# Designing a minibinder against the methyltransferase RsmD

The target was 16S rRNA (guanine(966)-N(2))-methyltransferase RsmD from Eubacteriales.

Target sequence: MRVIAGSSKGMRLKAPKGLDTRPTTDRVKEAIFSMINPYIMDSIILDLFAGTGSLGIEALSRGAEKAYFVDNNKNSIKIIKENVEHTGVKEKSTILFGDVQKLIKELASNRIRFDIIFMDPPYLKGLIIPSIDIIDAENVLNKEGIIVVEHDFKDILPKCVGRFIKLKEKKYGKTLISIYSEEE

Starting binder sequence: EENLTPEERELLRETREAIAKAYREKNGLDADGRRILNLEKTPAEIDAERLERRRARFRDQRGALRR

The predicted pose of the binder on its target:
């Protein structure tokens, strides 16, 4: 996996040795950013279930203002720290260890809001809809923001979750990208 | 919490400090939690300008996701 575009273009990202060899492919990441590129500049990013930090780092490389990375796996946190340092985006990065749903609530209580929320949870664990529900309930997405969900084709996501409406869904092999927003 | 490794406890401590730092920055507070005086622009003003730049860009690109 590498940074595709922007200030860190071409820099390689470290991946954990013990994780499955199914990272977001360069093809899927390229597709995501082609769809959302107009939203990137000056954005505040939340990268939930961040893994290697690939999505948040790509957004920073393309001009996002700052990114928050959340993961409950200590090895992932170490990799994210290494990757933001290597790619030169450390000063724009906040790395948070813990449960995603609890950390969303903590960020909300500190009045921190986001323009783009990436969500790539472990497959088939039922985490997507509850996480979107908490984003809705805690009001952490700015009005013109988007939620970008990378999910398995077996995770059927509804047209509406709370106030959010699915604007787009694209399939890349067995991976789906769903984009939600408050506006039609 | 009592079943956490020393490493996990340190990561949780770092997380709490990172959130506290983000809160101070968002509210114009220094490391001691005191209001920073004589800022050229408040954090709220900076954020409003940021959002306005984004809003201007959205008018030109909003249709791309909907088609």
């Amino acid at each position: 996996m590498r940074v595709i575009a922007g200030s860190s273009k071409g820099m390689r990202l470290k991946a954990p040795k013990g994780l499955d060899t199914r990272p977001t492919t360069d093809r899927v990441k390229e597709a995501i950013f082609s769809m959302i590129n107009p939203y990137i500049m000056d954005s505040i990013i939340l990268d939930l279930f961040a893994g290697t930090g690939s999505l948040g780092i790509e957004a920073l490389s393309r001009g996002a203002e700052k990114a928050y990375f959340v993961d409950n796996n200590k090895n992932s946190i170490k990799i994210i720290k290494e990757n933001v340092e290597h790619t030169g985006v450390k000063e724009k990065s906040t790395i948070l260890f813990g449960d995603v749903q609890k950390l969303i609530k903590e960020l909300a209580s500190n009045r921190i809001r986001f323009d783009i929320i990436f969500m790539d949870p472990p497959y088939l664990k039922g985490l997507i809809i509850p996480s979107i529900d908490i984003i809705d309930a805690e009001n952490v997405l700015n009005k013109e923001g988007i939620i970008v969900v990378e999910h398995d084709f077996k995770d059927i996501l509804p047209k509406c979750v709370g106030r959010f409406i699915k604007l787009k869904e694209k399939k890349y092999g067995k991976t789906l990208i769903s984009i939600y927003s408050e506006e039609e | 919490e009592e079943n956490l490794t020393p490493e996990e406890r340190e990561l949780l401590r770092e997380t709490r400090e990172a959130i506290a730092k983000a809160y101070r920055e968002k509210n114009g507070l220094d490391a001691d939690g005191r209001r920073i005086l004589n800022l050229e622009k408040t954090p709220a003003e900076i954020d409003a300008e940021r959002l306005e730049r984004r809003r201007a860009r959205f008018r030109d690109q909003r249709g791309a996701l909907r088609r």

All structures and outcomes described here came from computation, not from measurement.

## 1. Mutant E7V/L11Y/A18D/E25A

In the binder's first helix, E7 formed salt bridges with target K74 and K78, and L11 lay against target K74 and F97. Binder A18 only grazed the target, and E25 made no lasting contact.

Predicted affinity was essentially unchanged, so the starting design remained the baseline. V7 lost the salt bridges, while Y11 added contact with target I77 and K81, and D18 settled against target T94. Gains and losses may have cancelled.

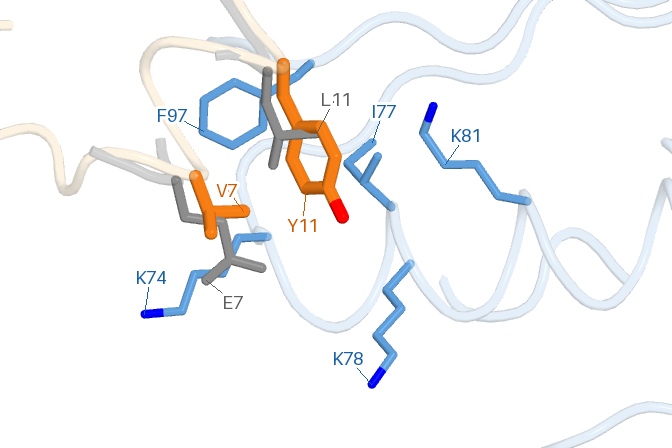
L11Y and E7V near target K74, I77, K78, K81 and F97, with old side chains in gray, new ones in orange and target residues in blue. Throughout, dashed lines are the polar contacts of just the one model drawn; only those that persist from model to model count as bonds in the text.

## 2. Mutant I19R/R53T

Binder I19, in the first helix, rested on target L96 and E106. R53, in the second helix, paired with target D42.

The mutant was predicted to bind far worse. R19 kept the same neighbors and added a salt bridge to target E106, but T53 lost touch with the target. The missing ion pair, or a charge placed beside the nonpolar target L96, could have been responsible.

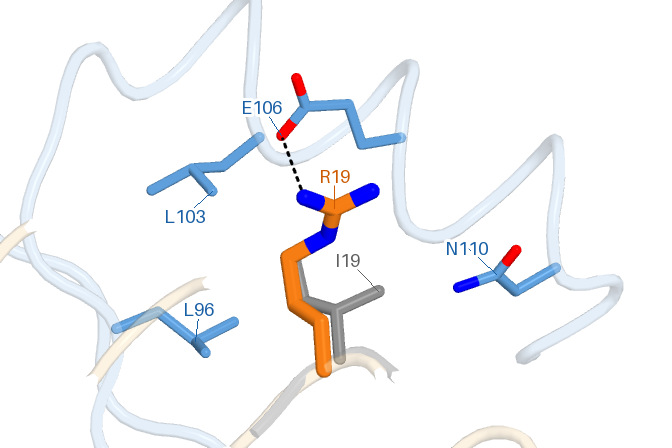
I19R beside target L96, L103, E106 and N110.

## 3. Mutant G28D/F58R/Q61Y/A64S

In the binder's second helix, F58 touched target Y39 and E144, and Q61 touched target P38. Its loop residues G28 and A64 had no regular partners.

Predicted affinity decreased. R58 met target P38 and Y39 and paired with E144, while Y61 stayed on target P38. The loop replacements made no lasting contact, and binder R50 slipped off target E65. A charged side chain may have been a poor match for the target's proline and tyrosine rings.

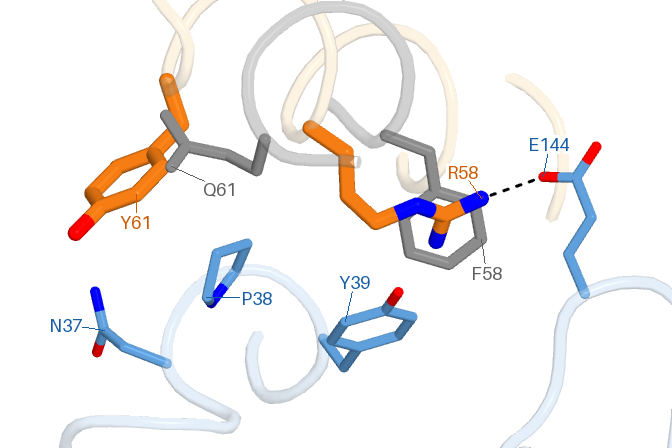
F58R and Q61Y with target P38, Y39 and E144.

## 4. Mutant R54I/F58L

Binder R54, in the second helix, lay against target D42 and S43, formed a salt bridge with D115 and hydrogen-bonded to the Y39 backbone. One turn along, binder F58 touched target Y39 and E144.

These replacements were predicted to boost binding, and the mutant became the baseline. I54 gave up the polar bonds but stayed against target D42 and S43, while L58 sat on target P38 and Y39. Binder R57 gained a hydrogen bond to the target P38 backbone, and binder R66 a salt bridge to target E184. The smaller aliphatic side chains may have let the helix seat better, although neither could be credited alone.

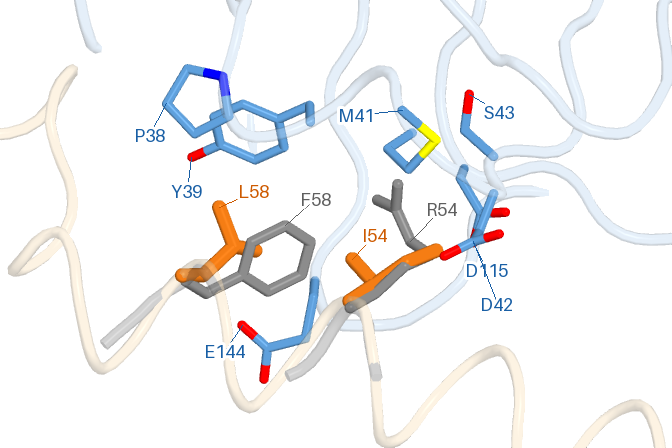
R54I and F58L among target P38, Y39, D42, S43, D115 and E144.

## 5. Mutant N38G/I54R/A56R/L58Y

In the baseline, I54 contacted target D42 and S43, and L58 contacted target P38 and Y39. Binder N38, in a loop, and A56, in the second helix, did not engage the target.

The combination was expected to reduce affinity. R54 recovered its salt bridge to target D115 and bonded to the target backbone. However, Y58 touched target Y39 and E144 without P38, and binder R57 lost its bond to that proline's backbone. Fit around target P38 may have mattered more than the restored ion pair.

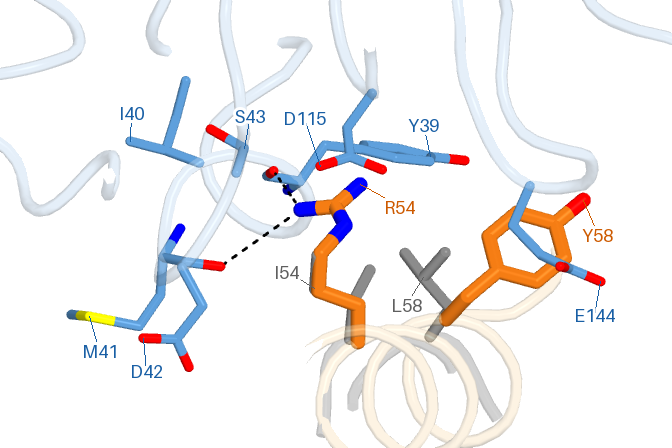
I54R and L58Y with target Y39, M41, D42, S43, D115 and E144.

## 6. Mutant I54T/L58M/L65V/R66M

Binder I54 and L58 covered target P38, Y39, D42 and S43. In the binder's C-terminal loop, L65 nestled among target M35, Y39, K168 and I179, while R66 touched target L167 and paired with E184.

Predicted affinity decreased sharply. T54 and V65 only brushed the target, M58 lay on target Y39 and E144, and M66 retained only target L167. The short, branched threonine and valine probably left space unfilled, which new contacts elsewhere did not offset.

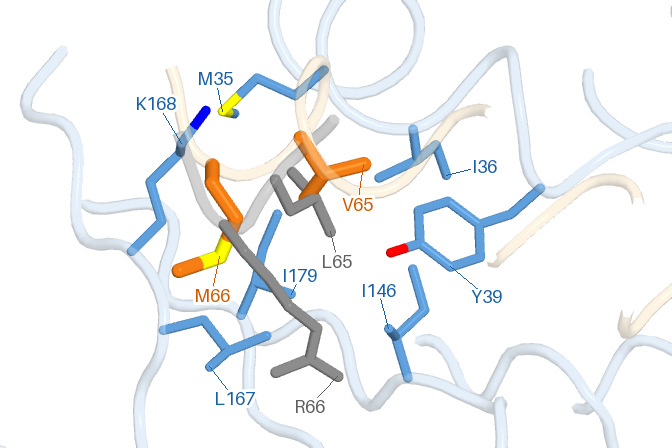
L65V and R66M near target M35, Y39, L167, K168 and I179.

## 7. Mutant E8K/D47Y/R57H/L58V

Binder E8, in the first helix, lay against target K74 and F97. In the second helix, D47 skimmed target I44 and L58 touched target P38 and Y39. Binder R57 bonded to the backbones of target P38 and M41 and paired with D42.

This set was predicted to destabilize the complex severely. H57 held target P38 but lost M41 and D42, and binder R50 lost its salt bridge to target D115 while gaining one to E65. K8 left target K74, V58 left target P38, and Y47 bonded to target N142. A plausible cause was that histidine lacks arginine's reach and dependable positive charge.

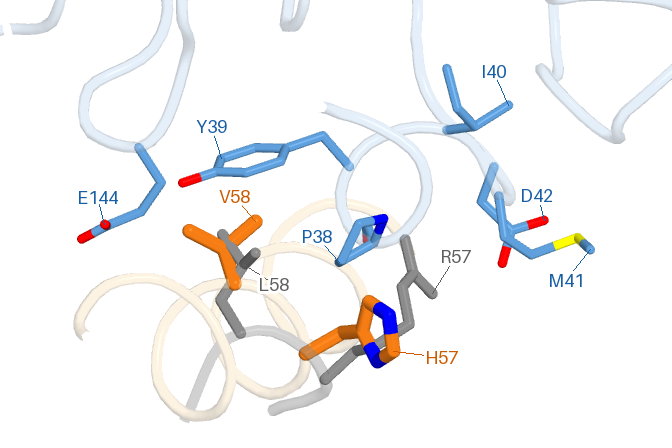
R57H and L58V beside target P38, Y39, M41, D42 and E144.

## 8. Mutant I46L/G63D

Neither binder I46, in the second helix, nor G63, in the terminal loop, had a persistent target partner.

The mutant was predicted to bind about as well as the baseline and was not adopted. Neither new side chain engaged the target. Binder R66 lost its salt bridge to target E184, suggesting that this pair contributed little.

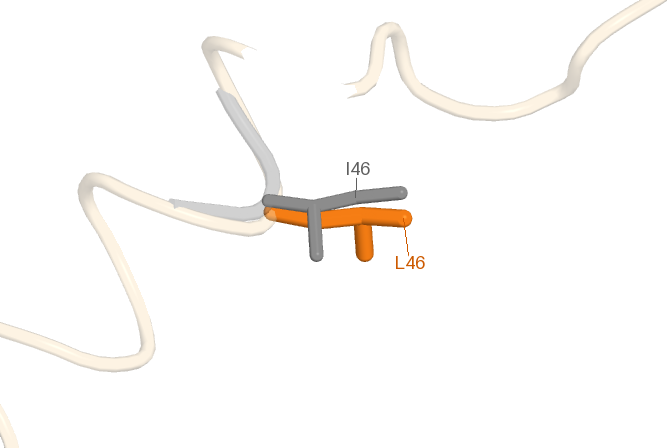
I46L, with no target residue close enough to be drawn.

## 9. Mutant I46L/A64P

Binder I46 stood clear of the target, while A64, in the terminal loop, lightly touched target P38 and K168.

Predicted affinity held steady, and the baseline was kept. L46 again found no partner. The backbone of P64 hydrogen-bonded to target K168, apparently with little net benefit.

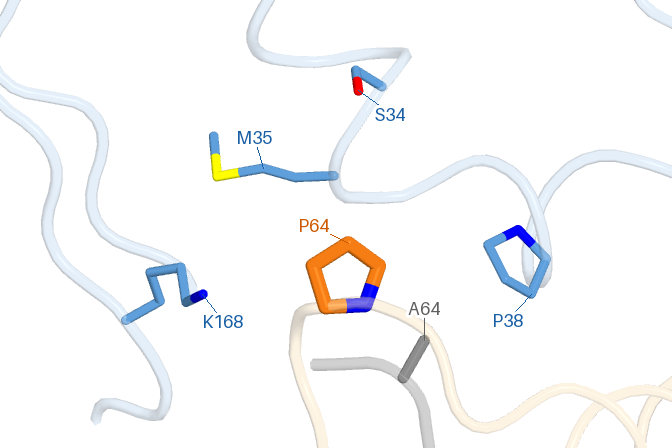
A64P near target S34, M35, P38 and K168.

## 10. Mutant L12F/R50A/L65F/R66F

Binder L12, in the first helix, touched target F97. R50, in the second, lay across target D42, I44 and E65, bonded to the D42 backbone and paired with D115. Binder L65 contacted target M35, Y39, K168 and I179, and R66 contacted target L167 and E184.

These replacements were predicted to diminish binding greatly. A50 lost the whole arginine network. F12 added target G98, F65 shifted to target M35 and P38, and F66 took over much of the leucine's former site. Truncating R50 was a likely cost, though the rearranged tail may also have contributed.

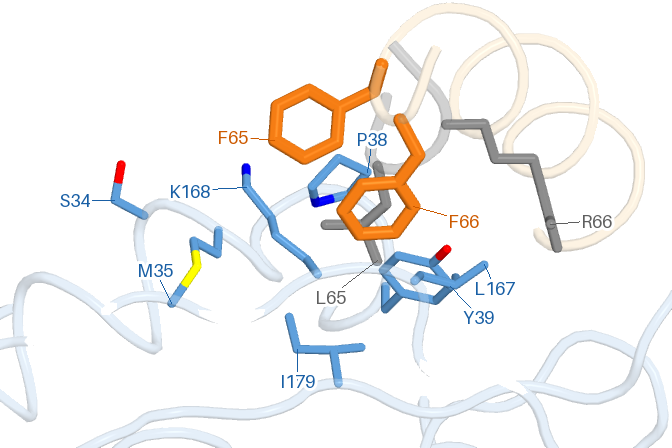
L65F and R66F with target M35, P38, Y39, L167, K168 and I179, the old binder superimposed on the new pose.

## 11. Mutant E7Q/A22G/K26M/R53Y

Along the binder's first helix, E7 paired with target K74 and K78, A22 touched target Y68, and K26 bonded to the target R111 backbone. Binder R53 paired with target D42.

A large decrease in predicted affinity followed. Q7, G22 and Y53 kept only glancing contacts, and M26 had none that lasted. Glycine may also have weakened the helix. Because mutant 1 had tolerated losing E7, the other replacements were the likelier causes.

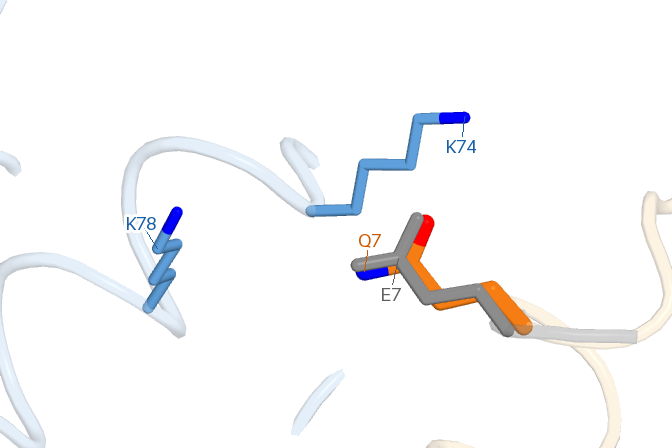
E7Q beside target K74 and K78.

## 12. Mutant A22D/L58F

Binder A22 sat against target Y68, and L58 against target P38 and Y39.

The pair was predicted to destabilize the complex. D22 formed a salt bridge with target K66 and a hydrogen bond with Y68, but binder I19 came away from target L96 and N110. F58 kept target Y39 and traded P38 for D115, E144 and G145. Either larger side chain may have disturbed the seating of its helix.

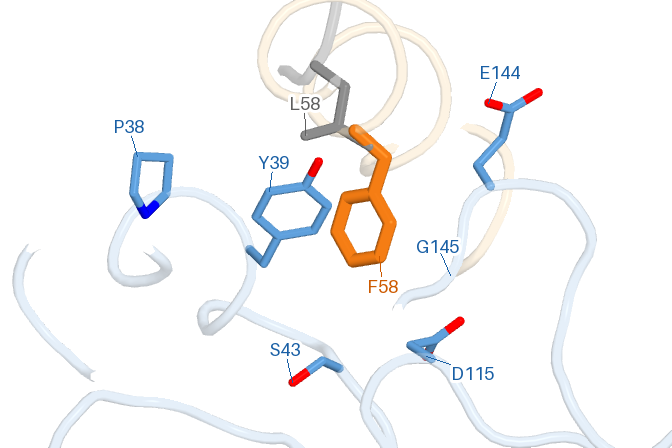
L58F among target P38, Y39, D115, E144 and G145.

## 13. Mutant E8S/R50L

Binder E8 touched target K74 and F97. Binder R50 spanned target D42, I44 and E65, with polar bonds to the D42 backbone and D115.

The mutant was predicted to bind much worse. S8 kept only target F97. L50 still touched target D42 and E65 but made no polar bonds, and binder R53 and L58 lost target D42 and P38, respectively. Together with mutant 10, this suggested that the acidic patch needed arginine's charge and hydrogen bonding, although neither mutant changed R50 alone.

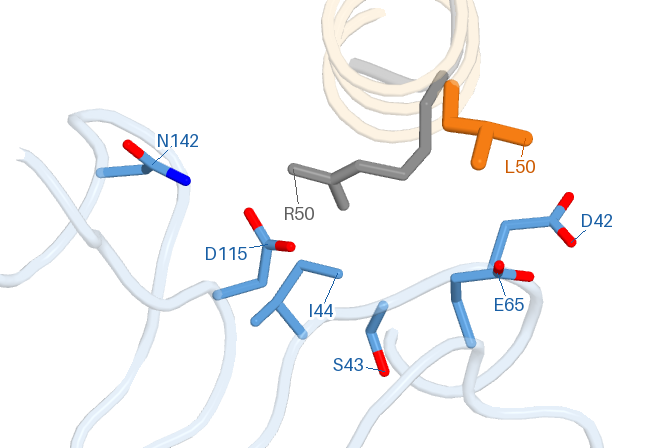
R50L with target D42, I44, E65 and D115.

## 14. Mutant E8W/K26W/D47W/L65N

Binder E8 contacted target K74 and F97, K26 held target R111, and D47 grazed target I44. Binder L65 occupied the largely nonpolar site around target Y39 and I179.

The replacements were expected to reduce affinity drastically. The binder could not be placed reliably on the target, so no contacts could explain the result. Bulky tryptophans and a polar residue in the leucine's site were both possible causes.

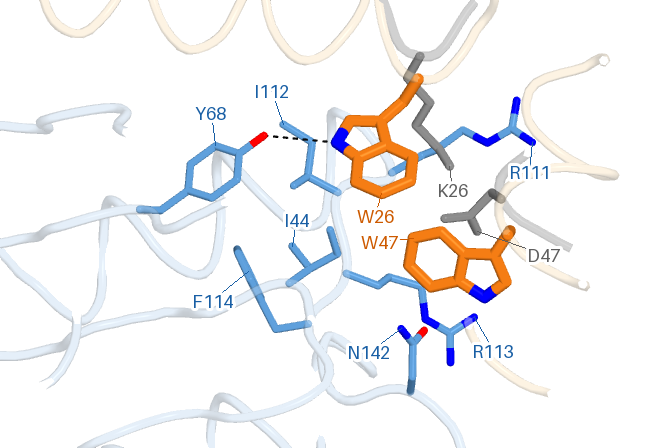
K26W and D47W with target I44, Y68, R111, I112 and N142.

## 15. Mutant E7L/R66L

Binder E7 formed salt bridges with target K74 and K78. Binder R66 lay on target L167 and paired with E184.

Predicted affinity scarcely moved, and the baseline stood. L7 rested against target K74, L66 had no regular partner, and binder L65 lost target Y39 and I179. The salt bridges at both ends of the binder appeared dispensable, perhaps because water competes well for peripheral charges.

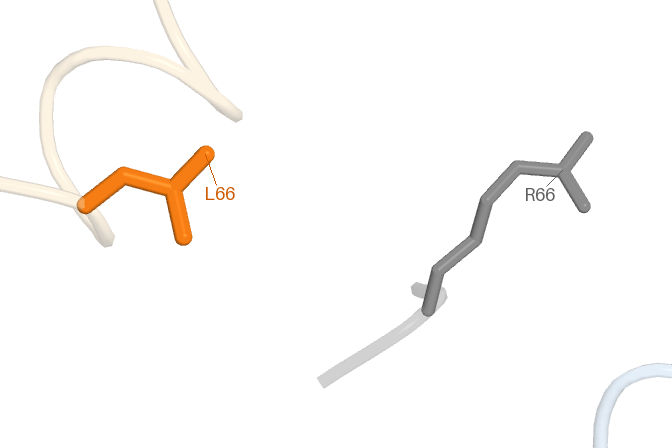
R66L, with the old binder superimposed on the new pose and no target residue near enough to be drawn.

## 16. Mutant R13A/N27M/G63D/A64P

Binder R13 and N27, in the first helix, and G63, in the terminal loop, had no sustained target contact. Binder A64 only skimmed target P38 and K168.

This combination was expected to enhance affinity and became the baseline. D63 lay against target Y39 and hydrogen-bonded to it, while P64 rested on target P38. A13 remained free, and M27 brushed target R111. Binder R55 gained a salt bridge to target E144, and R66 bonded to the target E182 backbone.

G63D and A64P had each made no difference alongside I46L. Together they may have ordered the loop, since losing glycine and adding proline both restrict the backbone, but a contribution from R13A or N27M could not be excluded.

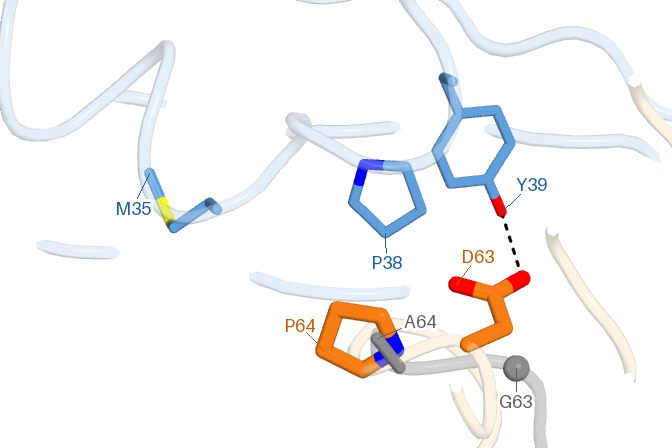
A64P and G63D beside target M35, P38 and Y39.

## 17. Mutant E14Q/R55H/L58D/L65I

Binder E14, in the first helix, paired with target K81, and R55, in the second, with target E144. L58 covered target P38 and Y39, while L65 touched target Y39, I146, K168 and I179.

Predicted affinity decreased steeply, and the baseline was retained. Q14 and H55 kept their partners but lost the salt bridges, and I65 touched target Y39, L167 and I179. D58 disengaged, and binder R57 lost its bond to the target P38 backbone. Aspartate was probably too short and polar for the surface that leucine had covered.

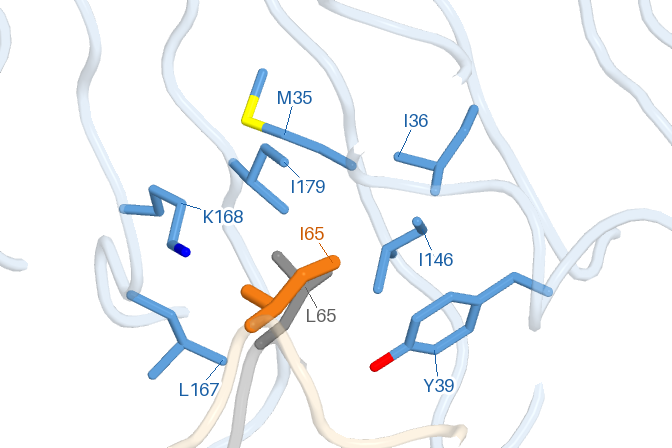
L65I among target Y39, I146, L167, K168 and I179.

## The resulting design and the target's preferences

The best design overall carried R13A/N27M/R54I/F58L/G63D/A64P, from mutants 4 and 16, and was predicted to bind better than the starting binder.

Final sequence: EENLTPEERELLAETREAIAKAYREKMGLDADGRRILNLEKTPAEIDAERLERIRARLRDQRDPLRR

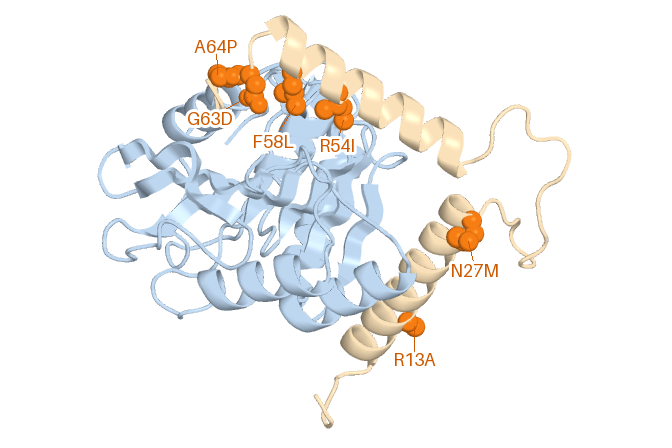
The whole final complex, with the target in pale blue, the binder in pale orange and side chains that differ from the start as orange spheres.

Because replacements always came in groups, preferences at single positions were inferences. The predictions favored arginines at binder positions 50, 53 and 57, around target D42, with R50 also reaching target D115. Every mutant that replaced one was predicted to bind far worse. Beside them, the predictions favored aliphatic side chains: isoleucine at 54 against target D42 and S43, and leucine at 58 on target P38 and Y39.

In the binder's tail, the favored arrangement was aspartate at 63 with proline at 64, against the same target rings, and leucine at 65 near target I179. The first helix retained nonpolar contacts through L11, L12 and I19 near target L96 and F97, a hydrogen bond from T15 to the target F97 backbone, and a small alanine at 22 against target Y68. Binder positions 7 and 66 appeared more tolerant.

The predictions argued against removing those central arginines, placing charged or aromatic residues at 58, or exchanging the leucine at 65. They also gave no reason to pursue a new salt bridge at the expense of the surrounding fit.